# Tuning a nanobody against AaceriAAR054Cp

The target, AaceriAAR054Cp from Eremothecium (possibly one domain of it): MATSDSNADHLKSKGNEFYSKGDYETAVVYYKNASLADASNPVHLANMSMALLKLERWQDALSACNKALAIMEQESMSDNKVLQKVQWRKNMAQERLAGTEKDTSSISQNVRARYRDILIEEVDDLPEELQ

The starting nanobody: QVQLVESGGGLVRTGGSLRLSCAASGSTDSIDAAKWYRQAPGLQREWIATIYIGGIREYASSVEGRFTGSRENEETVYLYLNNLEPEDTAVYYCEVQYLRTFKRYWGQGTQVTVSS

Co-folded model of the target and the binder:
């Protein structure tokens, strides 16, 4: 029988593969399933949050970040690098949600769209340590 | 409260087939993962299948090719047992998991008995 950790590693690897191809919808599915297979590991939800940001699914990304933070607190994790990445992604999602709600003009929406594109392209791809 | 009911067990002859059902009630959330286990008398509980989101499924080598998991809807999953052998005799349990709450629920099991 494969262990839960072994299944989660396979699912994470598949998620990383699709993420690298730009298929962020499929990556989200694999990262979510990896989290179900390995519920005490916040990395899977952290990876999922990055894919959700690429899809501009801000509320979903915020939710994934909050769940990853809850796991880190519950497991008393001290990995500052993962924590910092999740916090940064959470802040980015919150900023996009707040800006979108406050700005409904077509001119402002065009400026927001350009800013959103720049922000997303400046977000690093998954580093190996998040695997 | 979430309540989980397994059903579909019974007595079948070698080579027979059954469909087990795992139905959750009392939740507004969809099942995120469903795991099937079995426990034969005097043995440890054995994982046999997981039905994940997005049509992704995993099986223990002991049942791969004979058992198929499927999702009926947001509240119900199935496990199809084909080409049953006496060694498949066990109580079959379903565990469902919800990602939103990190909660896992399981039922009392359903008996499968395979006769020669």
């Amino acid at each position: 029988m494969a262990t839960s950790d072994s299944n989660a590693d396979h699912l994470k690897s598949k998620g990383n593969e699709f993420y690298s191809k730009g298929d962020y919808e499929t990556a989200v599915v694999y990262y979510k399933n990896a989290s179900l297979a390995d519920a005490s590991n916040p990395v899977h939800l952290a990876n999922m949050s990055m894919a959700l940001l690429k899809l501009e699914r801000w509320q979903d990304a915020l939710s994934a970040c909050n769940k990853a933070l809850a796991i880190m607190e519950q497991e008393s994790m001290s990995d500052n690098k993962v924590l910092q990445k999740v916090q940064w992604r959470k802040n980015m999602a919150q900023e996009r949600l707040a800006g979108t709600e406050k700005d409904t003009s077509s001119i402002s929406q065009n400026v927001r769209a350009r800013y959103r594109d720049i922000l997303i392209e400046e977000v690093d791809d998954l580093p190996e340590e998040l695997q | 409260q979430v309540q989980l009911v397994e059903s579909g067990g019974g007595l079948v002859r070698t080579g027979g087939s059954l469909r087990l059902s795992c139905a959750a009630s009392g939740s507004t959330d969809s099942i995120d993962a469903a795991k099937w286990y079995r426990q034969a008398p005097g043995l440890q509980r054995e994982w046999i299948a997981t039905i994940y989101i997005g049509g992704i499924r995993e099986y223990a080598s002991s049942v791969e090719g004979r058992f198929t998991g499927s999702r009926e809807n947001e509240e119900t999953v199935y496990l199809y047992l084909n080409n049953l052998e006496p060694e498949d005799t066990a109580v079959y349990y379903c565990e469902v998991q919800y990602l939103r709450t990190f909660k896992r629920y399981w039922g009392q099991g359903t008996q499968v008995t395979v006769s020669s």

The site was a mostly helical surface around target L36, which binder D32, A33, I53, Q97 and L99 all touched. The binder's second complementarity-determining loop, CDR2, lay across target L11, Y30, K32, N33 and A37, while CDR3 reached target K67 and I71. Numbering runs sequentially along each chain and follows no antibody scheme.

All structures were predicted, and each outcome came from comparing computed interfaces, with nothing measured. Every replacement was made in the binder, on the best design so far, called the parent sequence.

## 1. K35Q

Binder K35, in CDR1, only grazed target L36. With glutamine there, predicted affinity decreased sharply. The mutant could not be placed on the target with confidence, and so faint an original contact does not explain the loss.

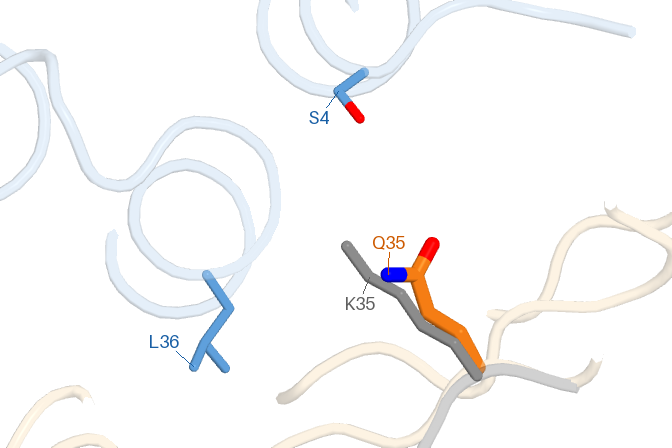
K35Q laid onto the parent's pose near target S4 and L36, with the old side chain gray, the new one orange and target residues blue. These views use one predicted model apiece and draw its polar contacts as dashes; the text goes by what most predictions agree on, which may be fewer bonds.

## 2. E58H

In CDR2, E58 rested against target N7 and hydrogen-bonded to it. The histidine mutant came out ahead in the prediction and became the parent sequence. H58 still touched N7 but hydrogen-bonded to target D5, an acid that probably suited histidine better than glutamate. Binder R45 and W47 also gained backbone hydrogen bonds with target T3, and W47 met target S4.

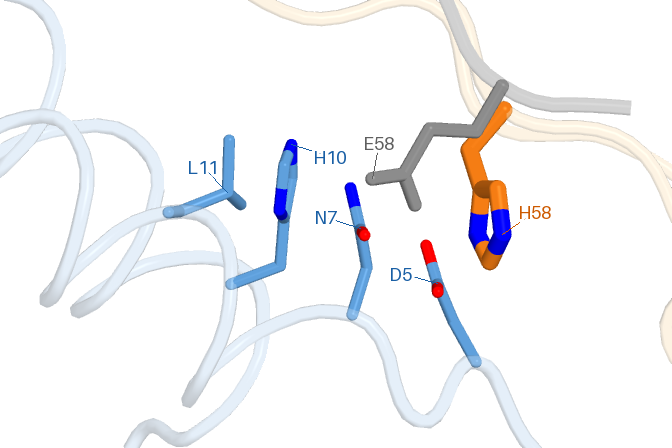
E58H with target D5, N7, H10 and L11.

## 3. I56P

Proline replaced I56, a CDR2 residue lying against target Y30. The modelled interface deteriorated badly, leaving no reliable placement. Proline restricts the backbone and lacks an amide hydrogen, so it may have distorted the loop.

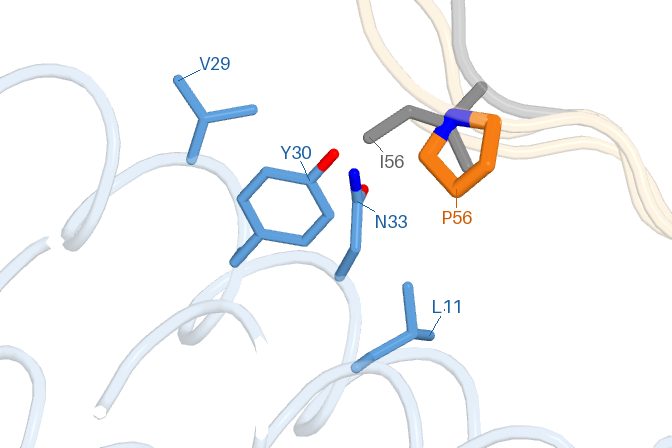
I56P overlaid on the parent's pose, with target L11, V29, Y30 and N33.

## 4. I53S

The side chain of I53, in CDR2, leaned on target K32 and L36, while its backbone hydrogen-bonded to target N33. Serine was computed to be unfavorable. It kept the backbone bond and added a hydrogen bond to target K32, which also formed a salt bridge with binder D32. These polar gains apparently did not repay the lost nonpolar packing.

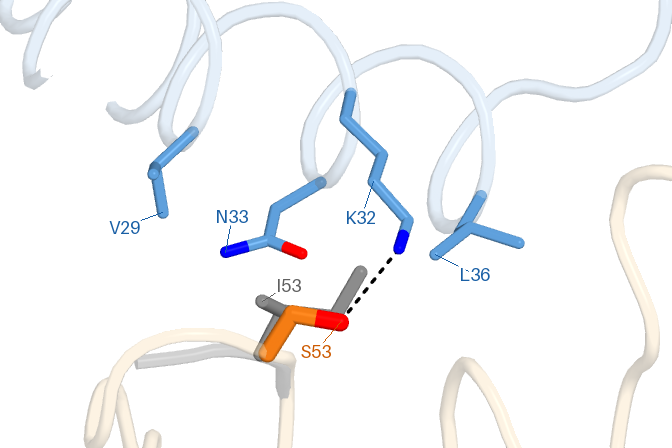
I53S beside target V29, K32, N33 and L36.

## 5. D32Q

Binder D32, which sat against target L36 from CDR1, was changed to glutamine. By the model, this mutant was far less likely to bind, and no dependable complex emerged. Removing a negative charge near target K32 may have mattered, although the parent sequence had no salt bridge there.

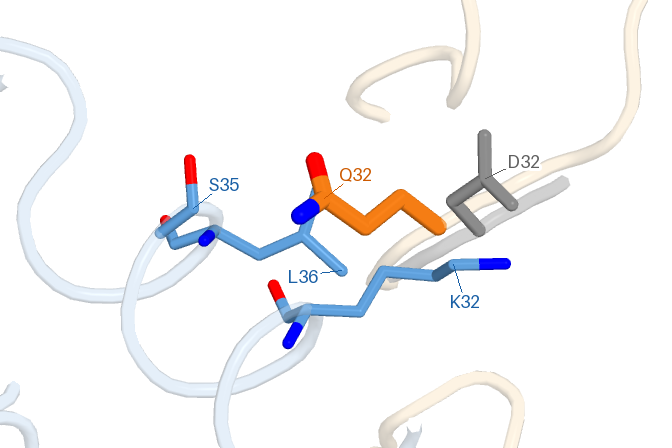
D32Q placed on the parent's pose, with target K32, S35 and L36.

## 6. R100Q and F102K

Two CDR3 residues changed together: R100, which brushed target K67, and F102, which packed against target K67 and I71. The pair came out far behind in the prediction. Q100 still barely reached K67, while K102 traded the ring's packing for a hydrogen bond to target Q74. Binder R45 and W47 lost their contacts with target T3 and S4. A positive charge replacing a ring beside a target lysine is a plausible cause, but neither replacement was tested alone.

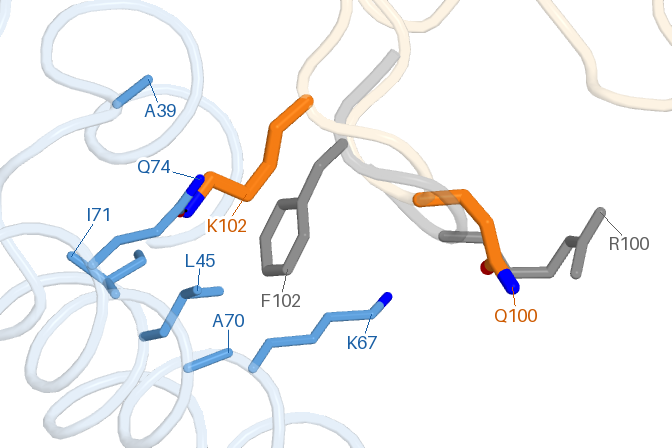
F102K and R100Q with target A39, L45, K67, A70, I71 and Q74.

## 7. G54S and F102R

This mutant combined serine at CDR2 G54, which scarcely touched target V29, with arginine at F102, the ring against target K67 and I71. Predicted affinity fell steeply, and the binder's position became uncertain. Position 102 may again have been unsuited to a positive charge, or CDR2 may have needed glycine's flexibility.

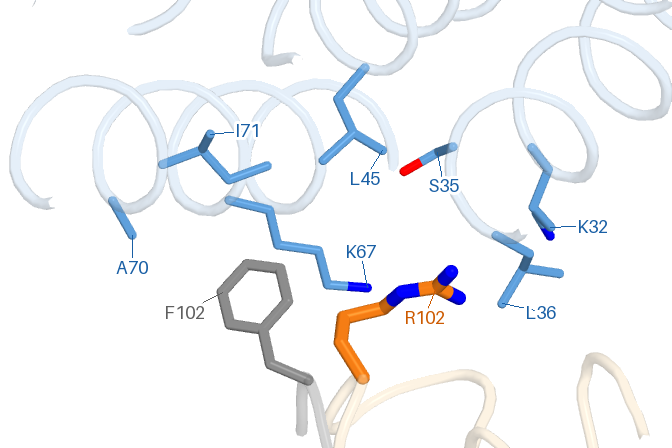
F102R superimposed on the parent's pose, near target residues including L36, L45, K67 and I71.

## 8. Y52H

From CDR2, Y52 covered target L11, N33 and A37 and hydrogen-bonded to target D5. Histidine in its place was computed to be strongly unfavorable. No trustworthy arrangement remained to inspect, but the smaller, more polar ring probably covered this partly hydrophobic patch poorly.

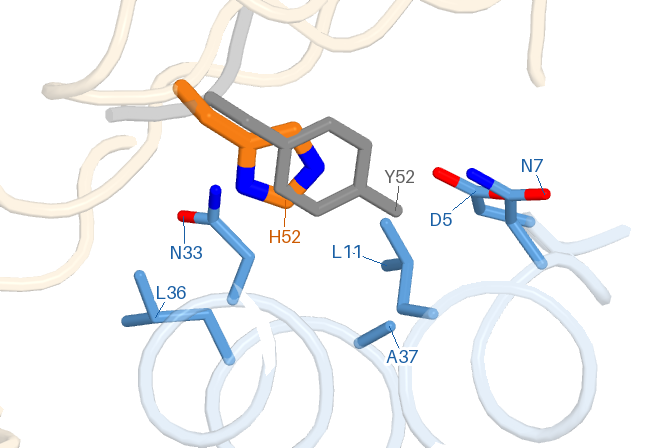
Y52H laid onto the parent's pose, with target D5, N7, L11, N33, L36 and A37.

## 9. G54S and R104Y

Serine again replaced G54, at the edge of target V29, now alongside tyrosine at R104, a CDR3 residue with no consistent target contact. The mutant fell far behind in the prediction and could not be confidently positioned. Its sharing G54S with mutant 7 casts suspicion on the serine, without separating it from either partner.

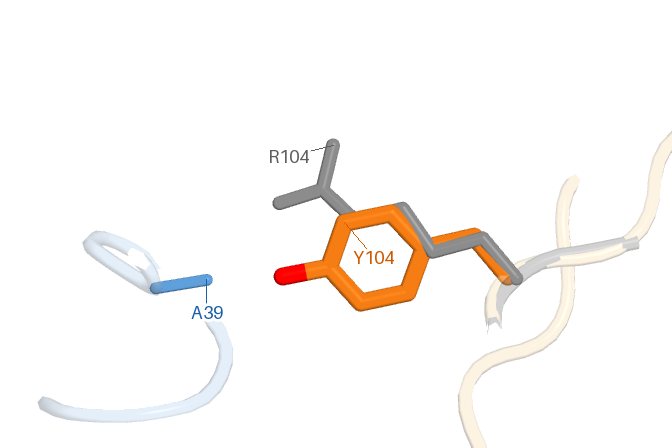
R104Y overlaid on the parent's pose, near target A39.

## 10. L99F

L99, in CDR3, lay against target K32 and L36. With phenylalanine, the modelled interface improved, and L99F joined E58H in the parent sequence. The ring kept both contacts and extended to target L45, M48 and K67. The backbones of binder F99 and R100 hydrogen-bonded to K67, and binder F102 gained target S35 and L36. Filling more of this largely nonpolar surface seemingly outweighed losing the bonds to target T3 and the contact between binder A33 and target L36.

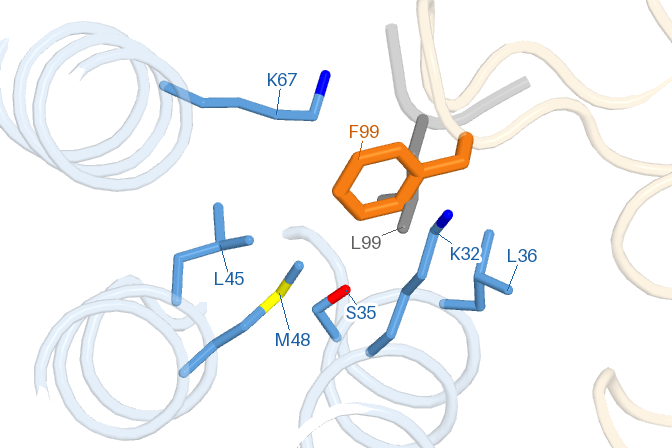
L99F among target K32, S35, L36, L45, M48 and K67.

## 11. I53F

Phenylalanine was next tried at I53, the CDR2 contact with target K32 and L36. Predicted affinity was essentially unchanged, so the parent sequence kept isoleucine. F53 retained K32 and the backbone bond to target N33, but exchanged L36 for target V29, while binder D32 formed a salt bridge with target K32. The gains and losses appear to have balanced.

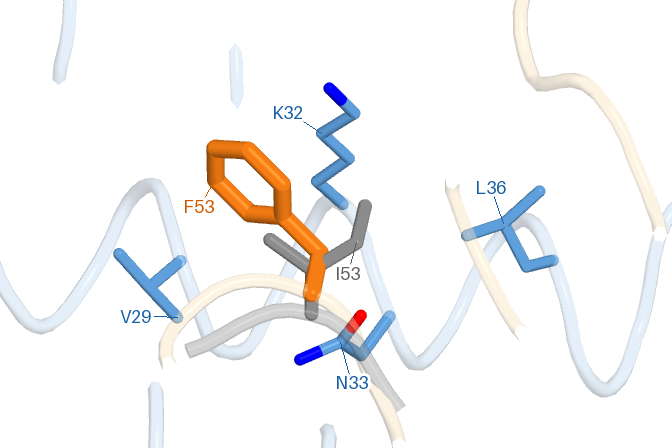
I53F with target V29, K32, N33 and L36.

## 12. G54K and H58D

Both replacements fell in CDR2, where G54 skimmed target V29 and H58 by now rested on target L11. Together they made binding less likely, by the model. K54 packed against V29, D58 touched target N7 instead of L11, and binder A33 and I53 gained packing on target L36 and N33, respectively. However, binder Q97 lost its hydrogen bond to the L36 backbone. That loss, or returning an acid near target D5, could explain the decline, though neither replacement can be singled out.

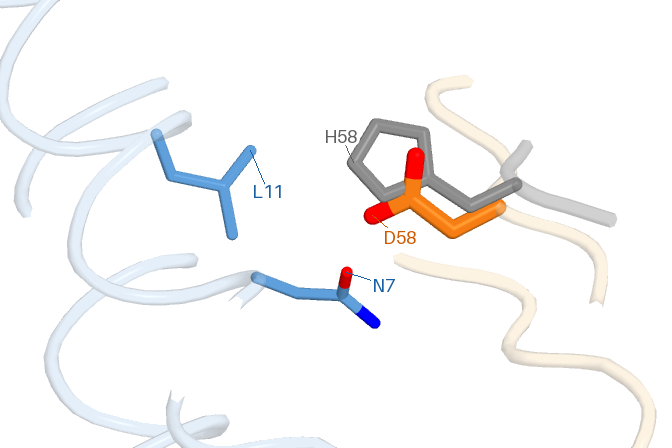
H58D beside target N7 and L11.

## 13. I53H

Histidine took the place of I53, which still leaned on target K32 and L36. Predicted affinity decreased. H53 kept only the backbone bond to target N33. Binder D32 left target L36 and formed a salt bridge with target K32, and binder W47 touched target S4. That bridge appeared in the serine, phenylalanine and histidine mutants alike, so nonpolar packing better explains why only phenylalanine held level.

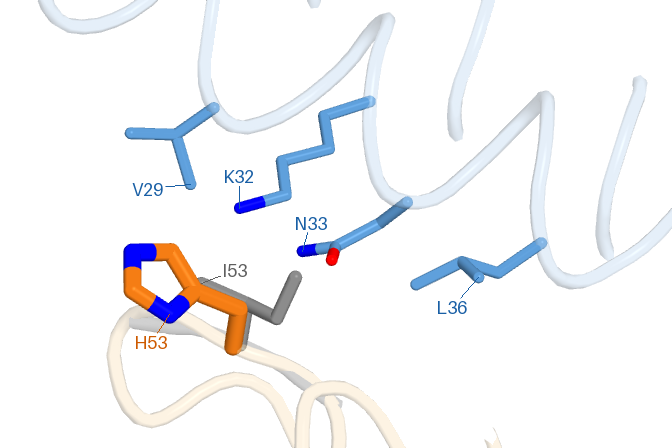
I53H near target V29, K32, N33 and L36.

## 14. F99Y

Tyrosine added a hydroxyl to F99, whose ring contacted target K32, L36, L45, M48 and K67. The prediction put the two about level, and phenylalanine stayed. Y99 lost M48 but preserved the rest, including the backbone bond to K67, suggesting that the ring supplied most of what mattered.

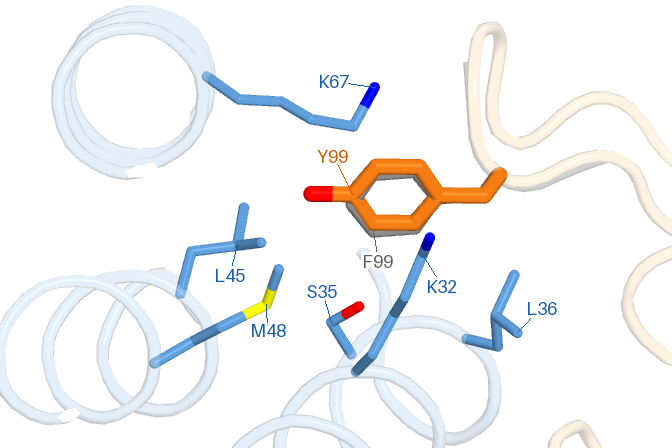
F99Y among target K32, S35, L36, L45, M48 and K67.

## 15. I56F

I56, the CDR2 partner of target Y30, was enlarged to phenylalanine. The modelled interface deteriorated. F56 still met Y30, but contacts shifted elsewhere: target L36 lost binder D32 and F99, while gaining binder A33 and a hydrogen bond from binder K35 to its backbone. Binder F102 lost target S35, and binder W47 gained target S4. The bulkier ring may have nudged the nanobody into a poorer fit.

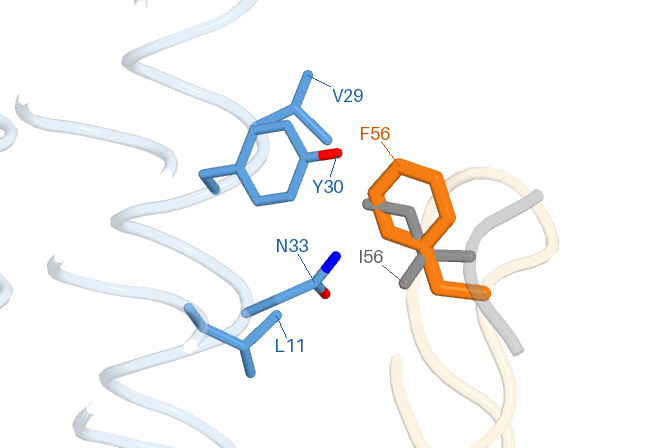
I56F with target L11, V29, Y30 and N33.

## 16. Y52W and F102Y

Two aromatic residues changed at once: CDR2 Y52, over target L11, N33 and A37, and CDR3 F102, now against target S35, L36, A39, L45 and K67. Predicted affinity increased, and both replacements were carried forward. W52 covered the same residues with a larger ring, while Y102 gave up L45 and added a hydrogen bond to S35. Binder I53 gained packing on target N33, and binder D32 lost target L36. Broader coverage, the new bond or both could account for the gain.

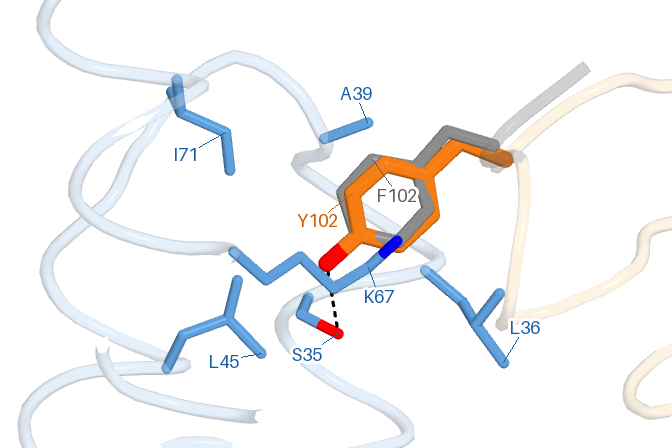
F102Y beside target S35, L36, A39, L45, K67 and I71.

## The final design

The best design was mutant 16, carrying Y52W, E58H, L99F and F102Y. It came out far ahead of the start in the prediction, with a confidently modelled interface.

Its sequence: QVQLVESGGGLVRTGGSLRLSCAASGSTDSIDAAKWYRQAPGLQREWIATIWIGGIRHYASSVEGRFTGSRENEETVYLYLNNLEPEDTAVYYCEVQYFRTYKRYWGQGTQVTVSS

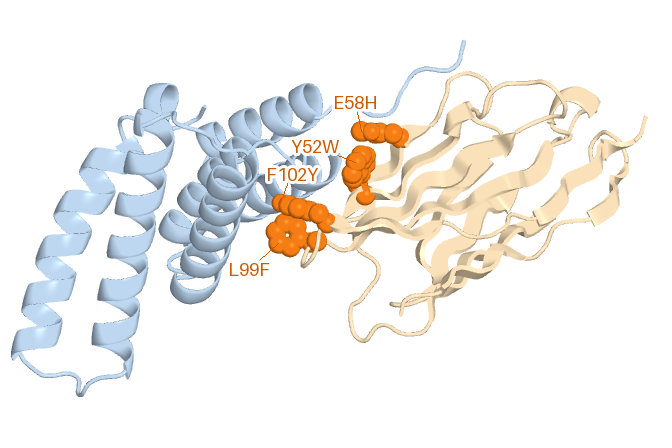
The whole final complex, with the target pale blue, the binder pale orange and side chains that differ from the start as orange spheres.

## What this target wants from a binder

The predictions favor hydrophobic and aromatic coverage around target L36, secured by hydrogen bonds that often involve backbone atoms. In CDR3, that means phenylalanine or tyrosine at 99, reaching toward target L45 and K67, and an aromatic ring at 102, where tyrosine can also bond to target S35. Binder Q97 bonds to the target L36 backbone, and the backbones of binder 99 and 100 hold target K67.

In CDR2, the predictions favor a large aromatic at 52 over target L11, N33 and A37, isoleucine or phenylalanine at 53 against target K32, and isoleucine at 56 against target Y30. Histidine was preferred to glutamate at 58, although it was not among the final design's main contacts.

They argue against serine or histidine at binder 53, histidine at 52, proline or phenylalanine at 56, and glutamine at 32 or 35. Positive charge at 102 and replacement of G54 also look risky, though both were seen only in double mutants. Above all, they discourage giving up nonpolar packing for an extra hydrogen bond or salt bridge at binder 53.